The target is phosphoribosylformylglycinamidine synthase subunit PurQ.

Target sequence: MKFAVIVFPGSNCDVDMLTAITDCLGEEAEYVRHDETSLAGFDGVLLPGGFSYGDYLRCGAIARFSSIMSEVIRFANEGKPVFGTCNGFQILLEAGLLPGALRRNESLHFVCKTVELVVNNQTPFTSCYQANETIQIPIAHGEGNYYCDEATLKELQEDHQIVFTYGNENPNGSIANIAGIINKEGNVLGMMPHPERAVEQLLGSDDGLNFFKSMIKNFRKVTN

Starting nanobody, numbered sequentially along the chain: EVQLVESGGGLVQPGGSLRLSCAASGFSFSGGGIIGWVRRAPGKGEELVARIRLRYGTTSYADSVKGRFTISADISKNTAYLQMNSLRVEDTAVYYCARLGPGGTDIEFWVNYWGQGTLVTVSS

Co-folded model of the target and the binder:
Amino acid sequence: MKFAVIVFPGSNCDVDMLTAITDCLGEEAEYVRHDETSLAGFDGVLLPGGFSYGDYLRCGAIARFSSIMSEVIRFANEGKPVFGTCNGFQILLEAGLLPGALRRNESLHFVCKTVELVVNNQTPFTSCYQANETIQIPIAHGEGNYYCDEATLKELQEDHQIVFTYGNENPNGSIANIAGIINKEGNVLGMMPHPERAVEQLLGSDDGLNFFKSMIKNFRKVTN
Amino acid sequence: EVQLVESGGGLVQPGGSLRLSCAASGFSFSGGGIIGWVRRAPGKGEELVARIRLRYGTTSYADSVKGRFTISADISKNTAYLQMNSLRVEDTAVYYCARLGPGGTDIEFWVNYWGQGTLVTVSS
């Protein structure tokens, strides 16, 4: 499979995403700048985090309507895989591809540590995990507090759209311990933790490998 | 309250056709999601035979029915359909309309809401 790793101005984590795909998973990946106009030839889209201007990006609605974001939306509407982590999750929320929003951490502190997640269900992004498996995935954010209204939360719960939850402790105050959600169609996933940083034991964990393996396995033959 | 009501089942000879309908209430197809048709033959487990992503219109089929069955949806009528052509004795089952979760494969799938089922019998 060939993945587009989207690059916005000020991004620092795009390298981790690209090397996870190419070096750890043995698939193809290329950087695609935010001002490009085509995703032709790609099988999946990855939105990495690591923006130095997190608050600016939230205020910058124009960034989500850049040339490449209209292509990302069309790509998702074709049923092809789209994944966003950290700032990438925020972009998916602000583009309306996933419900809810991110707020400042409840503690008002930036957190940088490895956390326990629970894999709540089988999805195209989690089929290589065991049901209710616990995994160790790093986080690094000051604004990871996921929020939605009660009607949205009920819908997420009833439609099995809550894919990852924080297991032992909630690092940011997110509603219902939500760490990651999937759309109703099963092809767009957003999460705050960084599975691209959990692809080797020397990074502290390789528990993120099964996330990418699941996505590659289930979307390799994406057809109508 | 979410409801899925199937109709169109019955007795048909091999090689015949049937069209199943699934009228939905308690949610809107315009809000997206996945509708599927699951069948249970006597003495067998559940098989997801077809599904449609309502927002995208994309479809998928079990190998056992590919080329013979067609799933479709009318968003404005909140109704899904299964057109079954070239029916075989092996297609005899109770057919359920289902609202699926975002996960799963043809073998392991999540059903959020079930219809009551409609019987399809294929015999001479």

Every structure and every effect on binding described here comes from computation rather than experiment.

## Step 1: position 112

The first substitution is N to Q at position 112, in the binder's CDR3, where N112 rests against target D159 and hydrogen-bonds to target H160. Set against the starting sequence, which serves as the working design, the variant is predicted to be a much weaker binder and is discarded. Its placement is uncertain, but glutamine's extra methylene may push the amide out of position.

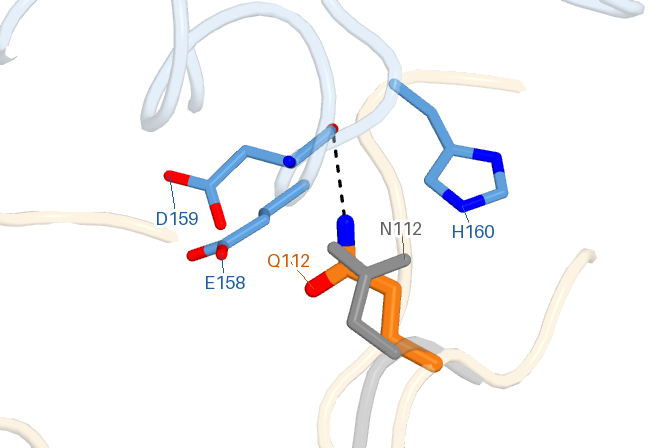
N to Q at position 112, with the old side chain gray, the new one orange, and target E158, D159 and H160 blue. Each close-up shows one of several predicted models, with close polar atoms joined by dashes; the text goes by what most predictions agree on, which may be fewer bonds.

## Step 2: position 112

N to Y at position 112 replaces the same partner of target D159 and H160 with an aromatic ring. Placed in the working design, it shifts predicted binding very unfavorably and is dropped. No reliable pose emerges, although both results suggest little room for anything larger than asparagine.

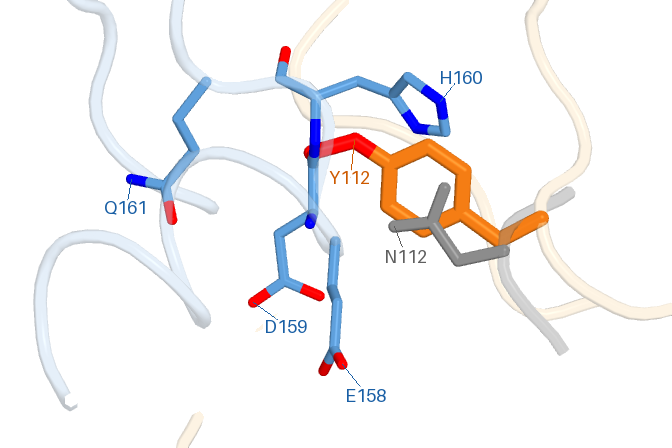
N to Y at position 112, with target E158, D159, H160 and Q161.

## Step 3: position 31

G to S at position 31 alters a CDR1 residue that only grazes target K184. If it is introduced, binding is expected to stay about the same, so glycine remains. Serine is similarly peripheral, and the loss of packing between binder W110 and target H160 has no evident net cost.

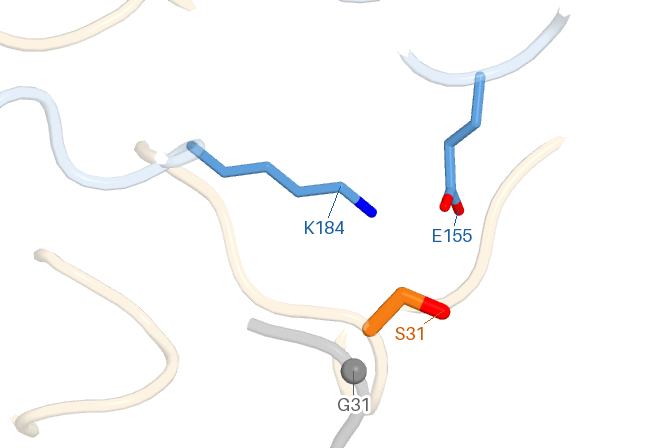
G to S at position 31, with target E155 and K184.

## Step 4: positions 56 and 112

Y to R at position 56 accompanies N to Q at position 112, the neighbor of target D159 and H160. In CDR2, Y56 lies against target A76, N77, G79, E185 and N187, hydrogen-bonding to N183, N187 and the A76 backbone. Predicted binding moves sharply downward, and the pair is rejected. The complex cannot be modelled reliably, and since Q112 is already damaging alone, the arginine's effect is unknown.

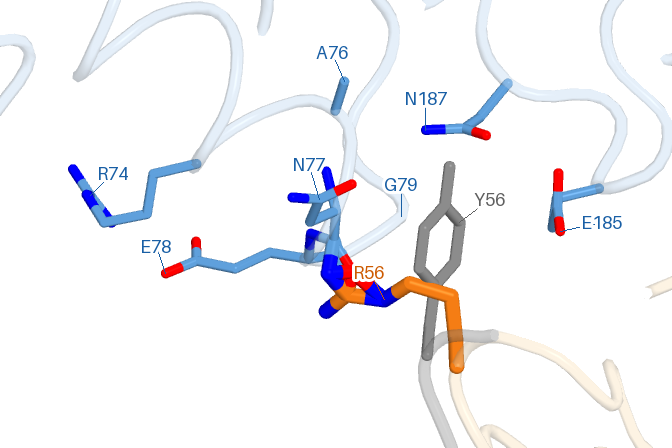
Y to R at position 56, with target residues including A76, N77, E185 and N187.

## Step 5: positions 54 and 102

L to I at position 54 is paired with P to Q at position 102. L54, in CDR2, has no persistent target contact, whereas P102, in CDR3, sits against target H160, Q161 and I182. Compared with the working design, the variant shows a loss of predicted affinity and is set aside. Its contacts are uncertain; lost proline packing is a plausible cause, but the substitutions are not separated.

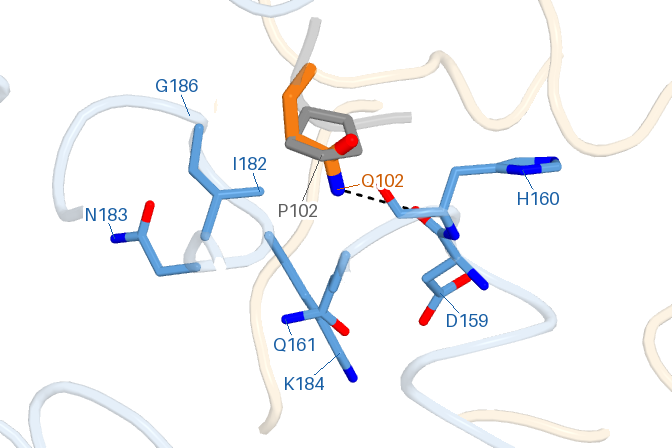
P to Q at position 102, with target residues including H160, Q161 and I182.

## Step 6: positions 31 and 102

G to M at position 31 and P to W at position 102 enlarge the residues beside target K184 and the H160, Q161 and I182 patch, respectively. The computed verdict is strongly detrimental, and neither is kept. There is no trustworthy pose, though tryptophan may be too bulky for proline's site.

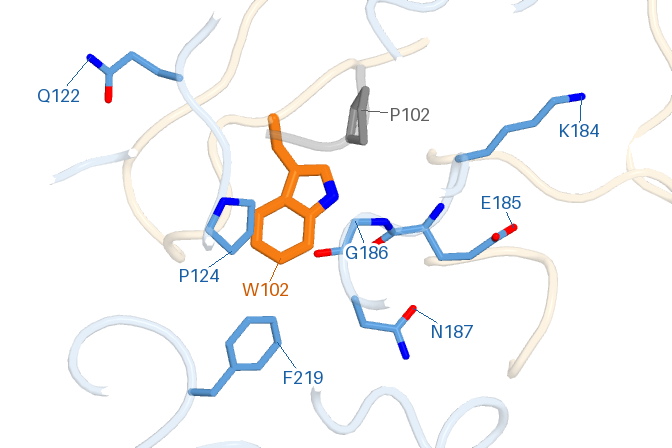
P to W at position 102, overlaid on the earlier design's pose, with target residues including Q122, P124 and K184.

## Step 7: position 56

Y to A at position 56 removes the ring that contacts the target around N77 and N187, along with its hydrogen-bonding hydroxyl. Set against the working design, this variant is a stronger predicted binder and takes its place. The backbones of binder L54, R55 and A56 now hydrogen-bond to target E185, while R55 gives up its packing on that residue. A small side chain probably lets CDR2 settle around the glutamate, whose carboxylate suits backbone NH donors.

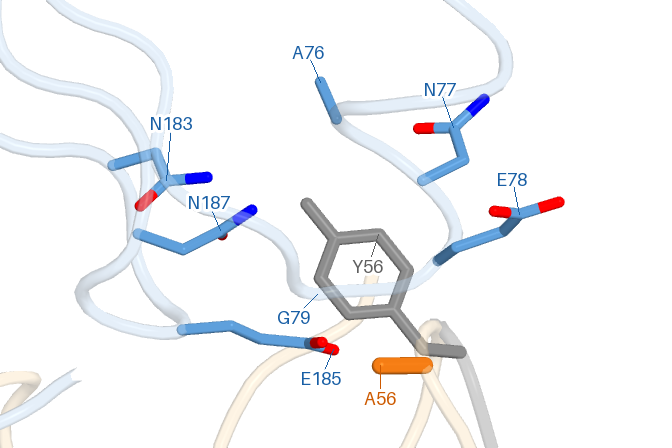
Y to A at position 56, with target residues including N77, N183, E185 and N187.

## Step 8: positions 55 and 56

R to H at position 55 comes with A to R at position 56. Both original residues bond to target E185 through their backbones, and R55 also leans on target N77. In the working design, the pair shifts modelled binding very unfavorably and is not retained. No dependable structure results, but renewed bulk at position 56 could disturb the loop around E185.

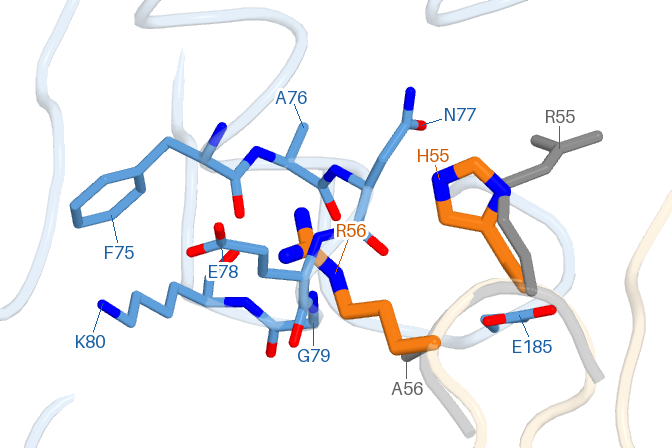
R to H at position 55 and A to R at position 56, overlaid on the earlier design's pose, with target residues including N77 and E185.

## Step 9: position 112

N to Y at position 112 is now tested alongside A56. Here binder N112 touches target D159 and hydrogen-bonds to its backbone and to H160. With tyrosine introduced, binding is expected to weaken greatly, so asparagine stays. The pose is again unresolved, and the apparent intolerance of bulk outlasts the change in CDR2.

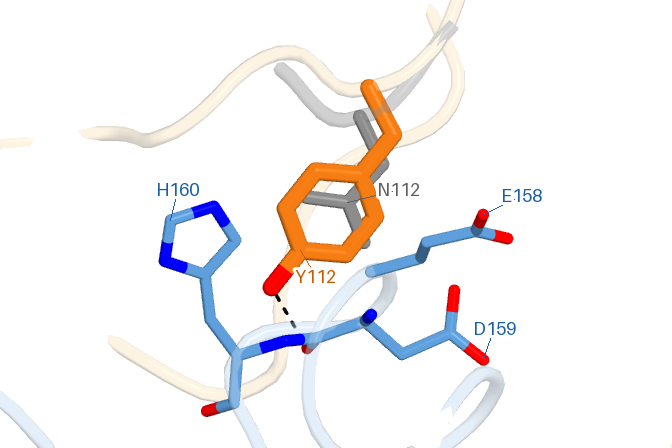
N to Y at position 112, with target E158, D159 and H160.

## Step 10: positions 56 and 108

A to N at position 56 is combined with E to N at position 108. A56 makes a backbone hydrogen bond to target E185, while E108, in CDR3, merely brushes target Q122. Predicted binding falls steeply, and the working design stands. Without a credible pose, crowding at position 56 cannot be distinguished from an effect on CDR3.

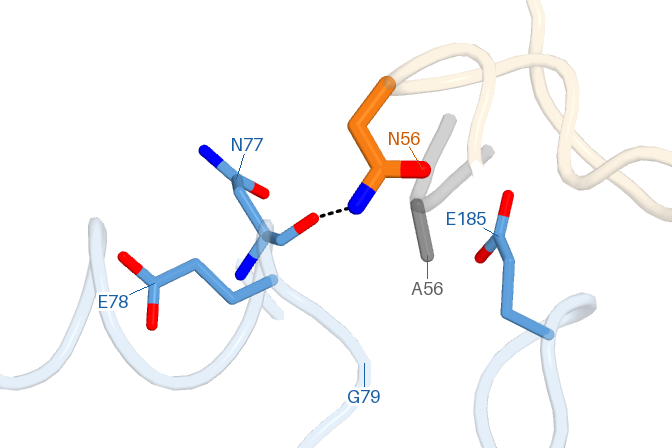
A to N at position 56, with target N77, E78, G79 and E185.

## Step 11: positions 53 and 113

This step makes R to L at position 53 and Y to K at position 113. R53, in CDR2, lies along target E185 and hydrogen-bonds to its backbone; Y113, in CDR3, hydrogen-bonds to target E158. Compared with the working design, the variant shows a gain in predicted affinity, and both substitutions are carried forward.

L53 still packs against E185, K113 has no stable contact, and binder V111 gains packing on target D159. Binder N112 loses its D159 contacts, and P102 loses one with target K184. These changes do not readily explain the gain. Lysine may complement the acidic surface nearby, but neither substitution can be credited alone.

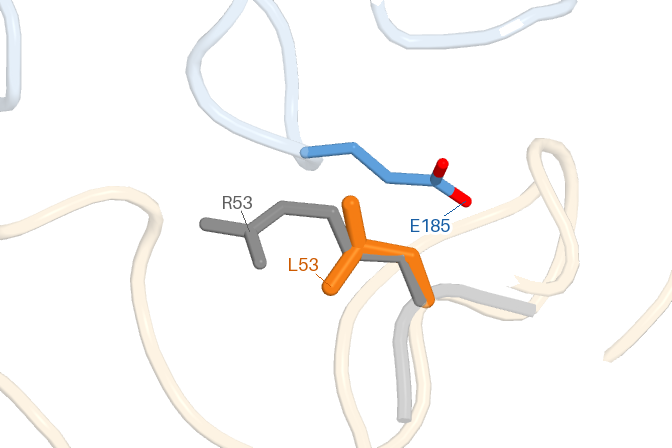
R to L at position 53, with target E185.

## Step 12: position 54

L to E at position 54 changes a residue that engages target E185 only through its backbone. The substitution is computed to be highly detrimental and is rejected. The backbone hydrogen bond survives, although binder V111 loses contact with target D159. Repulsion between the new carboxylate and E185 is a likely explanation.

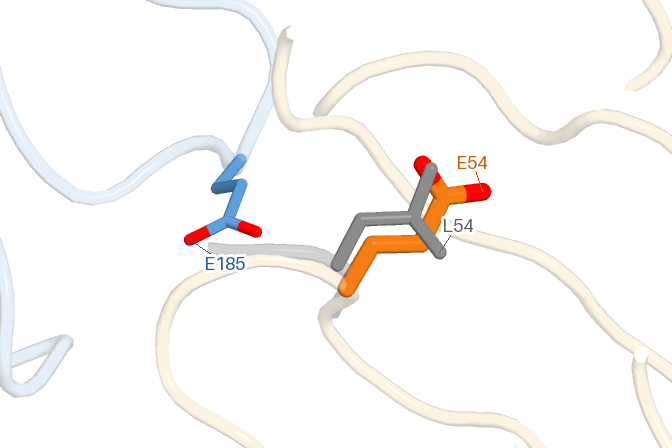
L to E at position 54, with target E185.

## Step 13: position 102

P to Q at position 102, now made alone, replaces the ring that meets target H160, Q161 and I182. Against the working design, the variant is a far weaker predicted binder, and proline stays. Its binding geometry is uncertain, but all the replacements tried here are consistent with a need for proline's compact shape or backbone rigidity.

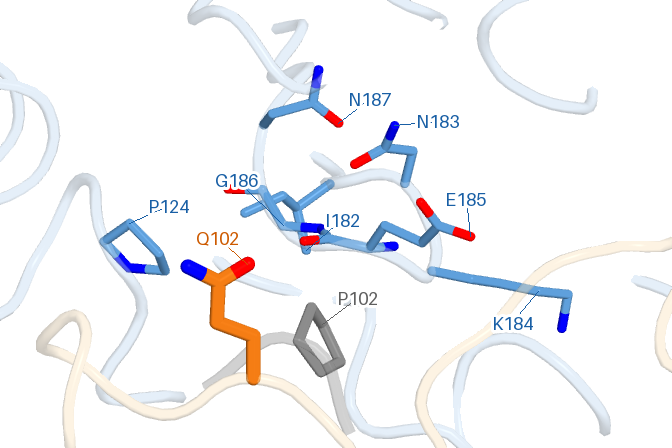
P to Q at position 102, overlaid on the earlier design's pose, with target residues including I182, K184 and E185.

## Step 14: position 55

R to I at position 55 removes the charge from a residue that touches target N77 and bonds through its backbone to target E185. If it is introduced, predicted binding stays about the same, and the working design keeps arginine. Isoleucine preserves both interactions and adds packing on E185, suggesting that positive charge is dispensable here.

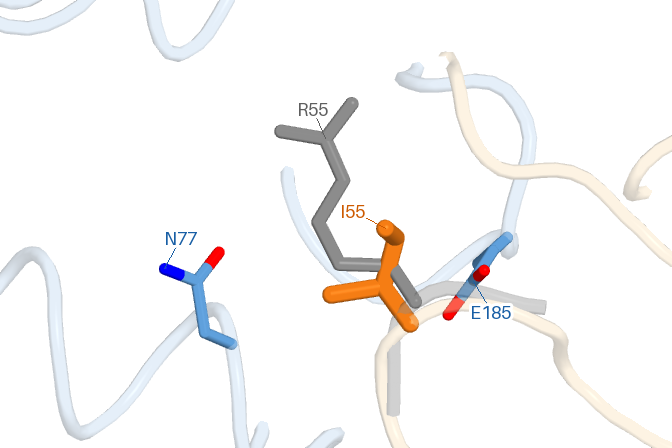
R to I at position 55, with target N77 and E185.

## Step 15: positions 109 and 111

F to H at position 109 and V to I at position 111 both fall in CDR3. F109 has no lasting target contact, while V111 rests on target E158 and D159. Relative to the working design, binding is predicted to improve, and both are adopted.

H109 hydrogen-bonds to the backbone of target Q122, and I111 packs against target D159 and H160. Binder P102 also regains target K184, and binder G103 forms a backbone-to-backbone hydrogen bond with target E185. A polar ring and a slightly larger aliphatic side chain may seat the loop better, though their separate contributions are unknown.

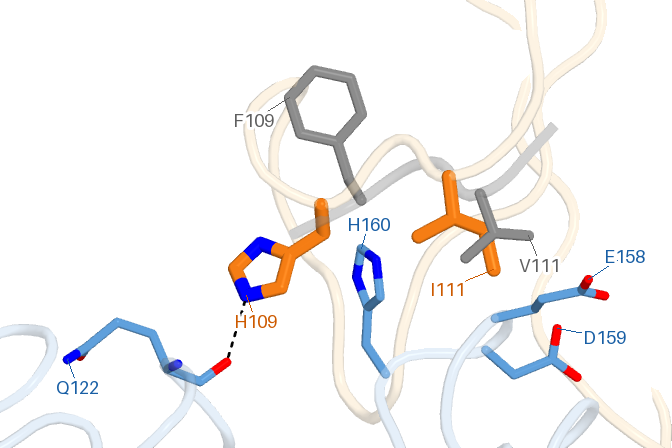
F to H at position 109 and V to I at position 111, with target Q122, E158, D159 and H160.

## The final design and the target's preferences

The best design comes from step 15 and carries L53, A56, H109, I111 and K113. It is predicted to bind far better than the starting nanobody, with a confidently modelled interface.

Final sequence: EVQLVESGGGLVQPGGSLRLSCAASGFSFSGGGIIGWVRRAPGKGEELVARILLRAGTTSYADSVKGRFTISADISKNTAYLQMNSLRVEDTAVYYCARLGPGGTDIEHWINKWGQGTLVTVSS

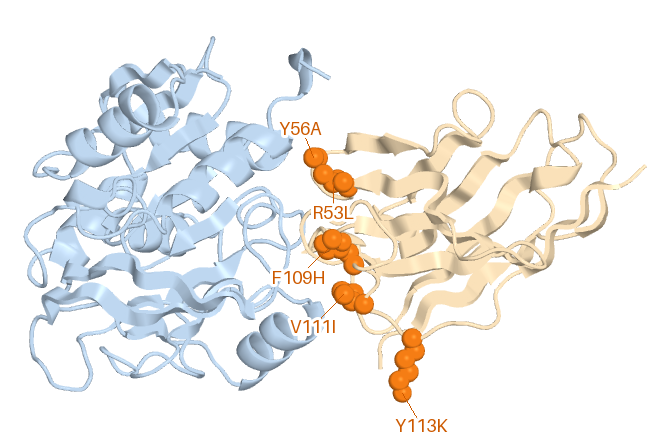
The final complex, with the target pale blue, the binder pale orange and the side chains that differ from the start as orange spheres.

The predictions favor a binder that surrounds target E185 with backbone hydrogen bonds, from positions 33, 54 to 56 and 103, supported by aliphatic packing from I34 and L53. Alanine is preferred to tyrosine at position 56, while position 55 accepts arginine or isoleucine. In CDR3, the favored design holds P102 against target H160, Q161, I182 and K184, and keeps a salt bridge from R99, which is never varied, to target D159. H109 with I111, and L53 with K113, are supported only as pairs.

The predictions disfavor glutamate at binder position 54, replacement of P102, and glutamine or tyrosine at position 112, although N112 is not among the final contacts. Arginine and asparagine at position 56 also warrant caution, with the reservation that each is tested only alongside another substitution.